The target is a FeoA domain-containing protein from Arsenicicoccus: MPSLEDRVPLGSAPLRAPARVVEVVAAAAPRRRLAELGLRPGAVVQARSRTSGGGRVVAVDGSRIALDRATVSGLIVELADAELADVELTDVEGSAR

The starting binder is: HIEEIMKLIRKLESLGNKYFVIPEERIEEARKESEKALKDYMIEILELQLLILNDLLEDGKVSKEKYEEIKKAIEDVIKEVRQ

Structure prediction before any mutation:
């Protein structure tokens, strides 16, 4: 298991770079909702876009989820050496050739 | 205006599997903190709704006609929030 290389808030993670959730800091109800949507420790996510106010749209498990600034600040992720060069997440357009 | 925002969120969720996580308690906290904080948070929510709406159009989950209708509704609420 690699040690902590880059543990950052999701808001600091590069767009289109895979990141692994290591901690979800939230109250119990929002945390359960996030876990139901796939945002739990161990999940691999990608930040897709941002608002001017610090919100993010993230991709996880083939879905896109909109997160407000406060929620983004509570998602701590780890940037591993896993990257998706040329291929966005999974089935962007005709990746099947 | 908060109820209008919540209705728009539910409408977008029903149109696709794009999800929006907005805790109601954060809206209440912002309201008690200041009028400026509440306005800023409402604008953040509305901007996120526009991003989701664009994705729904690109994915074919909403017609162009309905997209324009919902976009206008969101933009109208933004104007009301800013006074």
């Amino acid at each position: 298991m690699p040690s902590l290389e880059d543990r950052v808030p999701l808001g600091s993670a590069p767009l289109r770079a895979p990141a692994r959730v290591v901690e979800v800091v939230a109250a119990a109800a929002p945390r359960r909702r996030l876990a139901e949507l796939g945002l739990r420790p161990g999940a691999v996510v990608q930040a897709r876009s941002r608002t001017s106010g610090g919100g993010r749209v993230v991709a996880v498990d083939g879905s896109r989820i909109a997160l407000d600034r406060a929620t983004v600040s509570g998602l701590i992720v780890e940037l591993a050496d896993a990257e998706l060069a040329d291929v966005e997440l999974t089935d962007v357009e005709g990746s099947a050739r | 205006h908060i109820e209008e925002i919540m209705k728009l969120i539910r409408k977008l969720e029903s149109l696709g599997n794009k999800y929006f996580v907005i805790p109601e308690e954060r809206i209440e906290e912002a309201r008690k903190e200041s009028e400026k904080a509440l306005k800023d948070y409402m604008i953040e929510i509305l901007e996120l709704q526009l991003l989701i709406l664009n994705d729904l159009l690109e994915d074919g989950k909403v017609s162009k006609e309905k997209y324009e209708e919902i976009k206008k509704a969101i933009e109208d609420v933004i104007k009301e929030v800013r006074q």

The site centers on a target strand running from S63 to L67. Around it lie neighboring strands carrying R48, S49, T51 and V57, loop residues such as S52 and D68, and helices carrying P30, L34, L37 and A70. The binder pairs its own strand with the target's and brings its second and third helices alongside.

All structures and outcomes here are computed, and none comes from an assay. Each mutant is built from, and compared with, the best design so far, called the incumbent.

Y19, on the binder's strand, rests against target L37 and forms backbone hydrogen bonds with target R64 and A66. What does Y19R do?

Prediction: The change is predicted to be helpful, and this mutant becomes the incumbent. Arginine keeps the same contacts, its long stem standing in for the ring. Elsewhere, binder L48 reaches target L67, and binder K18 no longer sits close to the like charge of target R64. These indirect shifts may account for the gain.

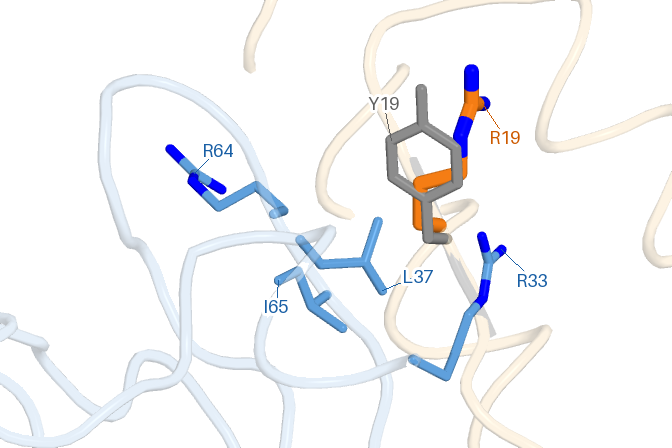
Y19R is shown with target R33, L37, R64 and I65, the old side chain in gray, the new in orange and target residues in blue. The close-ups each come from a single predicted structure, whose polar contacts are dashed; the discussion ignores those that don't recur across predictions.

D59, on the binder's third helix, forms a salt bridge with target R64. How does D59N fare?

Prediction: It is predicted to be harmful and is dropped. Asparagine only grazes R64. Since the two side chains are nearly the same size, the missing negative charge is the likely cause.

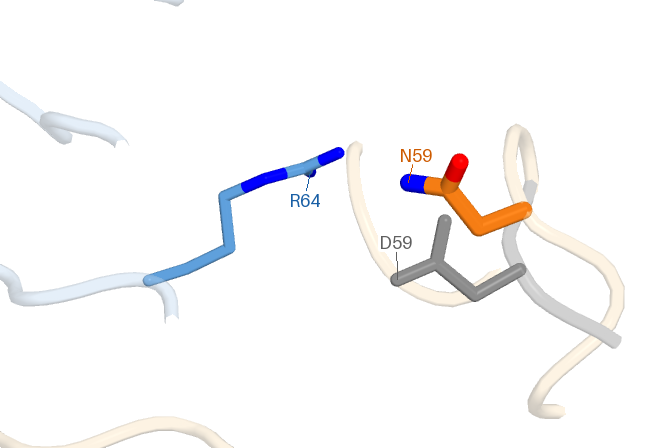
D59N is shown beside target R64.

E47, on the same helix, lies against target T51. What follows from E47S?

Prediction: The swap is predicted to be harmless but brings no gain, so E47 stays. Serine still meets T51, suggesting that this contact needs neither length nor charge.

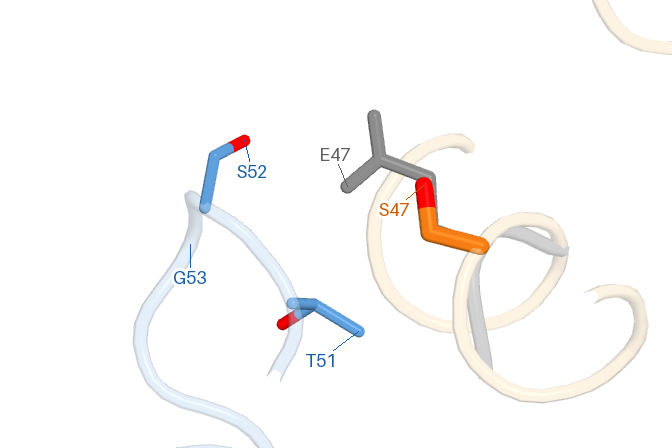
E47S appears with target T51, S52 and G53.

L48, also on the third helix, nestles among target T51, G55, A66, L67 and D68. What is the effect of L48F?

Prediction: A harmful effect is predicted, and leucine remains. The ring additionally reaches target R56 and V57, but binder Y41 and E44 lose their packing against target D68. E44 also trades its hydrogen bond to the target's R69 backbone for one to T51. The extra bulk probably displaces these neighbors.

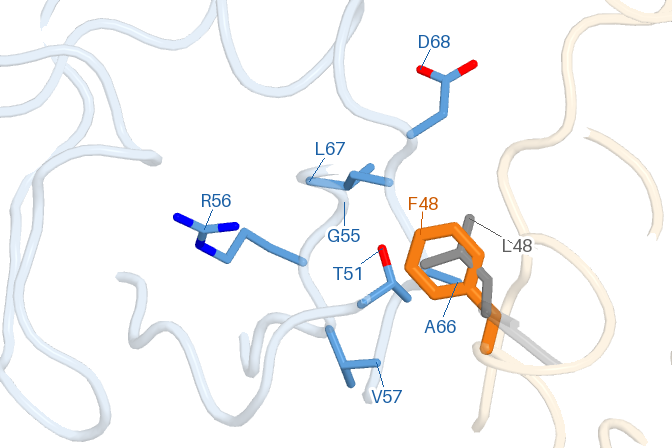
L48F is shown among target T51, G55, R56, V57, A66, L67 and D68.

F20, on the binder's strand, covers target A66. What happens with F20L?

Prediction: This mutant is set aside, as the change is predicted to be harmful. Leucine still touches A66, while binder K18 is again near target R64. The larger ring may support the strand better, though the contacts do not settle this.

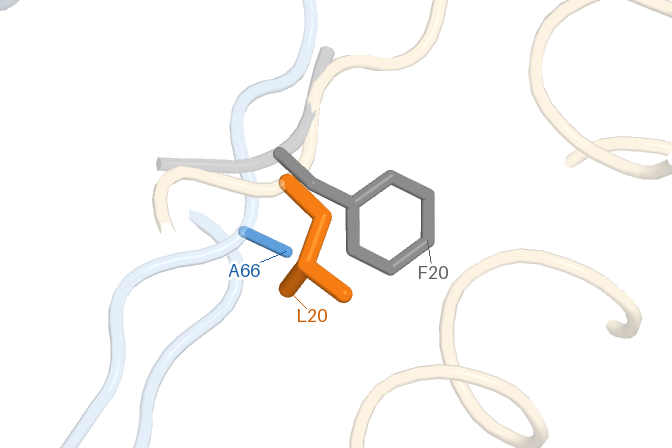
F20L is shown next to target A66.

Binder R19 touches target L37 and pairs with the target strand, E44 meets target D68 and R69, L51 lies over target S49, R50, T51 and V57, and D55 forms a salt bridge with target R64. How does R19Y + E44D + L51F + D55E compare?

Prediction: The set is predicted to be harmful and is not kept. Y19 makes only faint contact, without the backbone hydrogen bonds. D44 turns toward target T51 and G53, F51 loses V57, and E55 bridges to both R48 and R64 of the target. Weaker strand pairing could outweigh the added salt bridge, but no single change can be blamed.

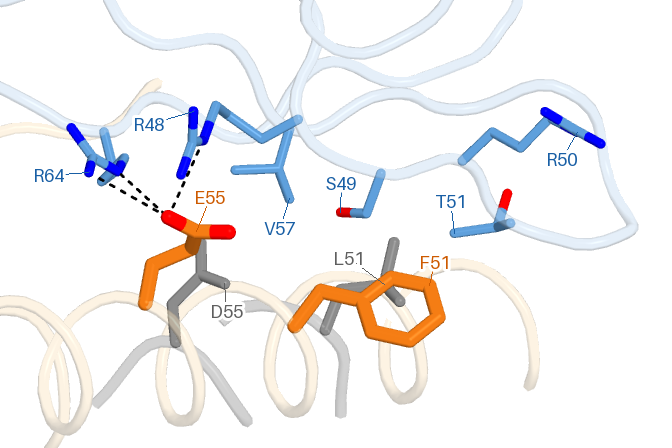
L51F and D55E appear with target R48, S49, R50, T51, V57 and R64.

Next to binder L51 and its patch from target S49 to T51, binder I52 sits against target V57 and A66. What comes of L51I + I52R?

Prediction: The pair is predicted to be very harmful, and the incumbent stands. The binder can no longer be placed reliably on the target. Putting a positive charge on a nonpolar patch near target R64 is a plausible cause, although isoleucine may contribute.

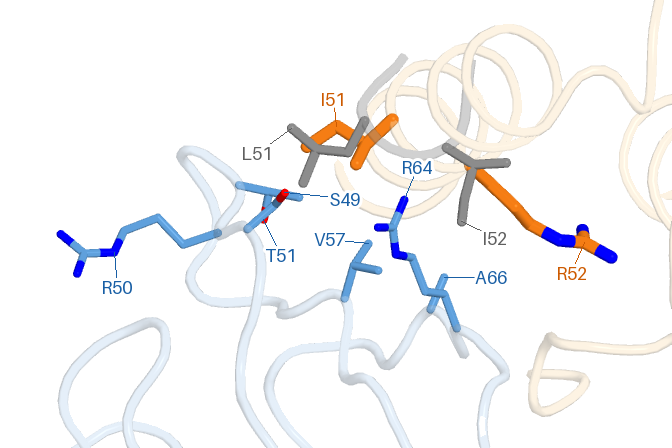
L51I and I52R are shown with target S49, R50, T51, V57, R64 and A66.

Binder N17, in the loop before the strand, touches target S63 and bonds backbone to backbone with target R64. F20 covers target A66, R26 forms a salt bridge with target D68 and contacts A70 and T71, and Y41 hydrogen-bonds to D68. What does N17S + F20D + R26Y + Y41K do?

Prediction: Severely harmful is the predicted verdict, and all four changes are discarded. No dependable binding arrangement emerges. The mutant disturbs the strand and two partners of D68 at once, so the damage cannot be traced to one position.

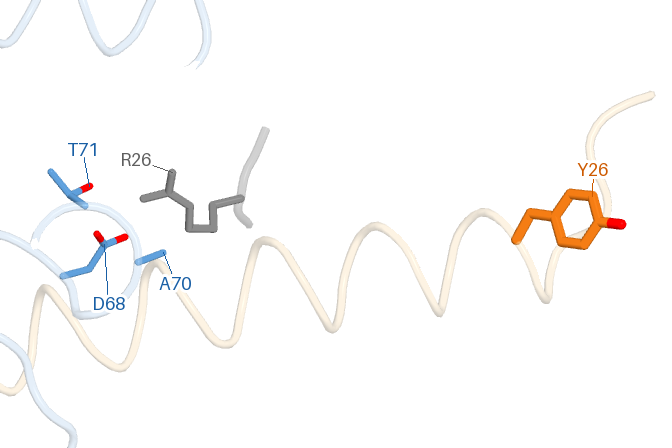
R26Y is shown near target D68, A70 and T71, with the mutant laid onto the earlier design's pose.

Binder N17 borders target S63 and begins the backbone pairing with target R64. How does N17M alone fare?

Prediction: It is predicted to be very harmful, so asparagine stays. Methionine hardly reaches R64, binder R19 loses its own backbone bond to that residue, and binder V21 leaves target L67. A long nonpolar side chain seems to upset the turn that lines up the strands.

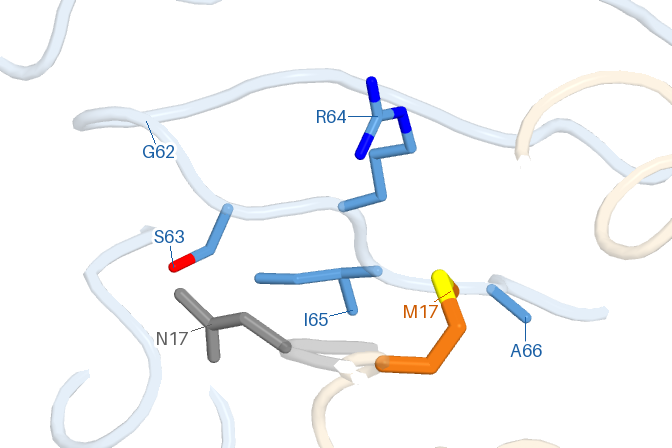
N17M appears with target G62, S63, R64, I65 and A66.

K18, on the binder's strand, leans against target R64. What is the result of K18V?

Prediction: Valine is predicted to be helpful and enters the incumbent. It keeps the contact with R64. The likely benefits are the removal of a positive charge beside an arginine and valine's natural preference for strands.

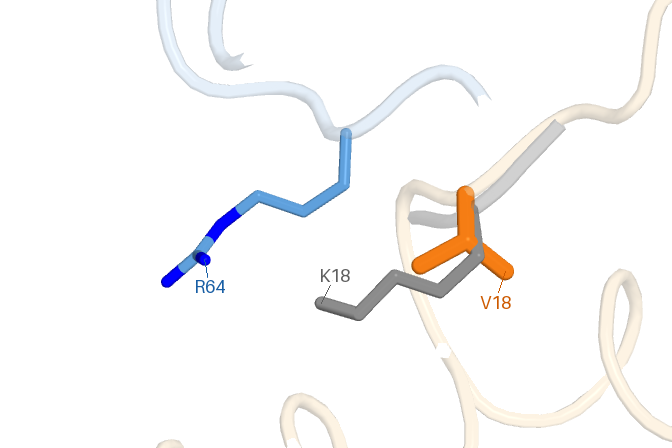
K18V is shown beside target R64.

Binder R19 and F20 lie along the target strand, touching target L37 and A66 respectively. L48 contacts target T51, G55, R56, A66 and L67, and L51 spans target S49 to T51 and V57. What follows from R19K + F20L + L48R + L51Y?

Prediction: The combination is predicted to be highly harmful and goes no further. Its position on the target is too uncertain to read contacts from. F20L is already unfavorable alone, and arginine in the snug space at 48 probably adds to the trouble.

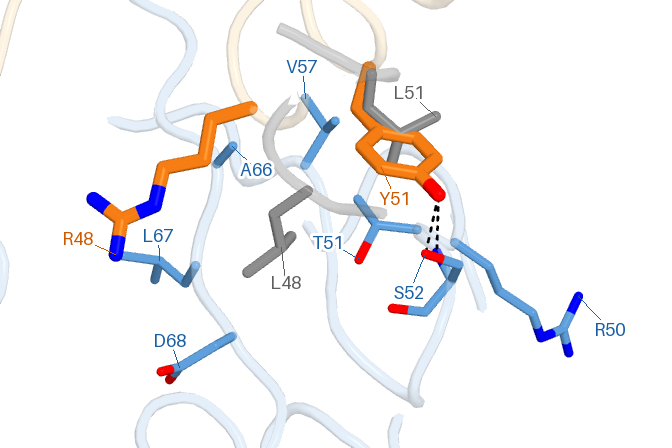
L51Y and L48R are shown with target R50, T51, S52, V57, A66, L67 and D68.

In the current incumbent, N17 hydrogen-bonds to the backbone of target G62, besides meeting target S63 and R64. What about N17D?

Prediction: This change is predicted to be harmless, with no real advantage, and is not adopted. Aspartate loses the G62 bond but preserves the S63 contact and the backbone pairing. Taken with N17M, this suggests that a short polar shape matters more than that particular bond.

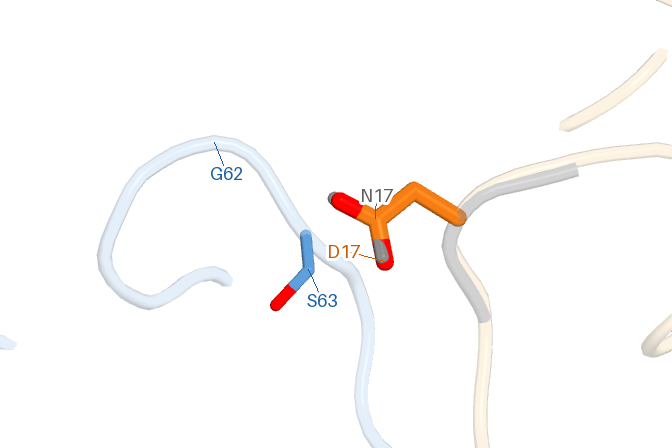
N17D appears with target G62 and S63.

Binder E25, on the second helix, just brushes target A27 and P30. E47 touches target T51 and hydrogen-bonds to S52, L48 fills its space by target G55 and A66, and E58 forms a salt bridge with target R48. How does E25I + E47L + L48M + E58L perform?

Prediction: Together they are predicted to be harmful, leaving the incumbent in place. I25 and L58 have no lasting target contact, L47 cannot bond to S52, and M48 gives up target G55 and R56 while reaching D68. Lost polar contacts and altered packing could both be responsible.

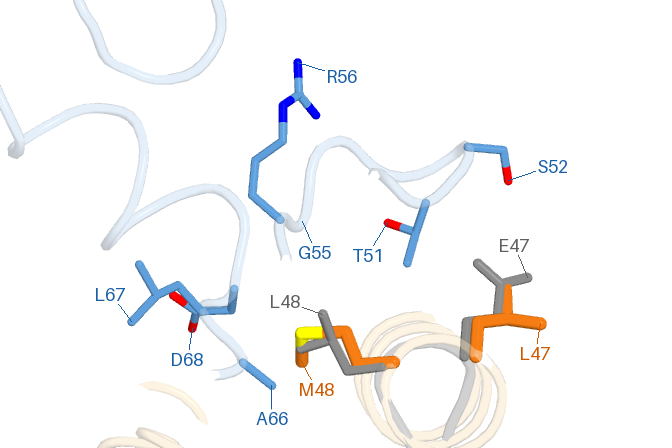
L48M and E47L are shown with target T51, S52, G55, R56, A66, L67 and D68.

Binder I52 rests on target V57 and A66. What does I52M do?

Prediction: The change is predicted to be harmful, and this mutant is passed over. Methionine extends to target R64 and I65 as well, but binder V18 loses target R64, V21 loses target R33, and E47 loses its bond to target S52. In these surroundings, the longer side chain appears to cost its neighbors more than it adds.

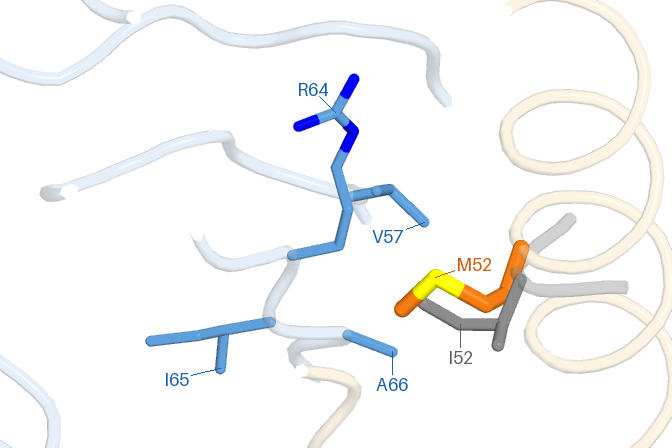
I52M appears among target V57, R64, I65 and A66.

Binder R26 has a salt bridge with target D68, a hydrogen bond to T71 and contact with A70, while binder D55 has a salt bridge with target R64. What is the outcome of R26H + D55H?

Prediction: The pair is predicted to be helpful, and both histidines carry forward. H26 hydrogen-bonds to D68 and still touches A70. H55 lies against target R48, V57 and R64 and hydrogen-bonds to S49 and R64. This broader fit may repay the lost salt bridges, including that of binder E58 with R48, but neither change is tested alone.

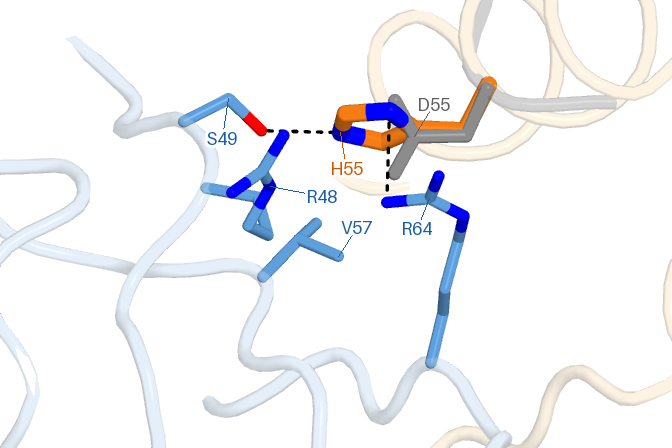
D55H is shown with target R48, S49, V57 and R64.

I2 and K11, on the binder's first helix, make no sustained contact with the target. Binder L51 covers target S49 to T51 and V57, and I52 touches target V57 and A66. How does I2L + K11I + L51A + I52M fare?

Prediction: A helpful result is predicted, and all four changes join the incumbent. L2 and I11 remain away from the target, A51 only skims it, and M52 contacts target V57, R64, I65 and A66. Since I52M is unfavorable alone in an earlier incumbent, context evidently matters. Alanine may make room for methionine, though H55 or the first-helix changes could also play a part.

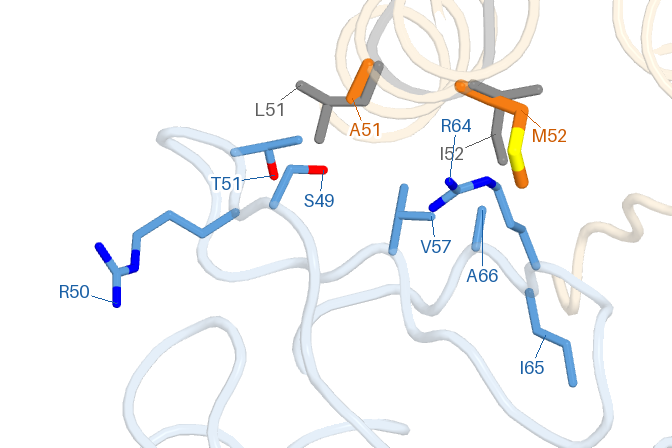
I52M and L51A appear with target S49, R50, T51, V57, R64, I65 and A66.

Binder E25 now rests against target P30, and M52 spans target V57, R64, I65 and A66. What comes of E25V + M52F?

Prediction: The two are predicted to be strongly harmful and are rejected. V25 scarcely meets P30. F52 has the same partners as methionine, but binder V18 loses target R64 and L48 loses target A66. The rigid ring may push its neighbors away, although the share due to E25V is unknown.

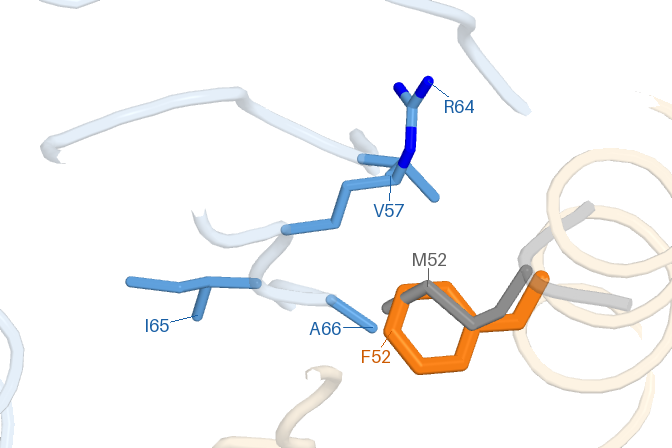
M52F is shown among target V57, R64, I65 and A66.

The best design overall carries I2L + K11I + K18V + Y19R + R26H + L51A + I52M + D55H. It is predicted to be far better than the start, with a confidently modelled interface, and its sequence is: HLEEIMKLIRILESLGNVRFVIPEEHIEEARKESEKALKDYMIEILELQLAMLNHLLEDGKVSKEKYEEIKKAIEDVIKEVRQ

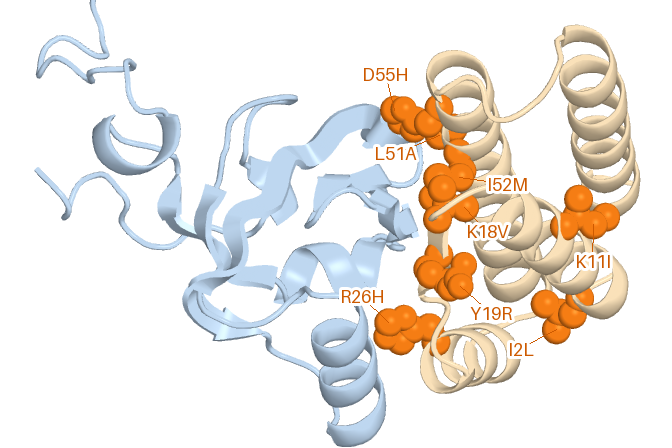
The whole final complex is shown with the target in pale blue, the binder in pale orange and the side chains that differ from the start as orange spheres.

For this target, the predictions favor a binder whose residues 17 to 21 pair through the backbone with target R64 and A66. That stretch does best with asparagine or aspartate at 17, valine rather than lysine at 18, arginine at 19 and phenylalanine at 20, while V21 covers target L34 and L67.

On the third helix, they favor leucine at 48 and a nonpolar residue at 52 over target V57 and A66, with methionine succeeding only in the design that also has A51. Position 47 tolerates serine. Polar groups ring this core: binder H55 and a negative charge at 59 engage target R64, while H26, Y41 and E44 gather around target D68.

The predictions argue against methionine at 17, an aromatic ring at 48 and loss of the charge at 59. Less certainly, because the evidence comes from combined changes, they also discourage arginine at 48 or 52 and phenylalanine at 52. A side chain that touches more of the target can still fare worse when the strand or its neighbors lose their own contacts.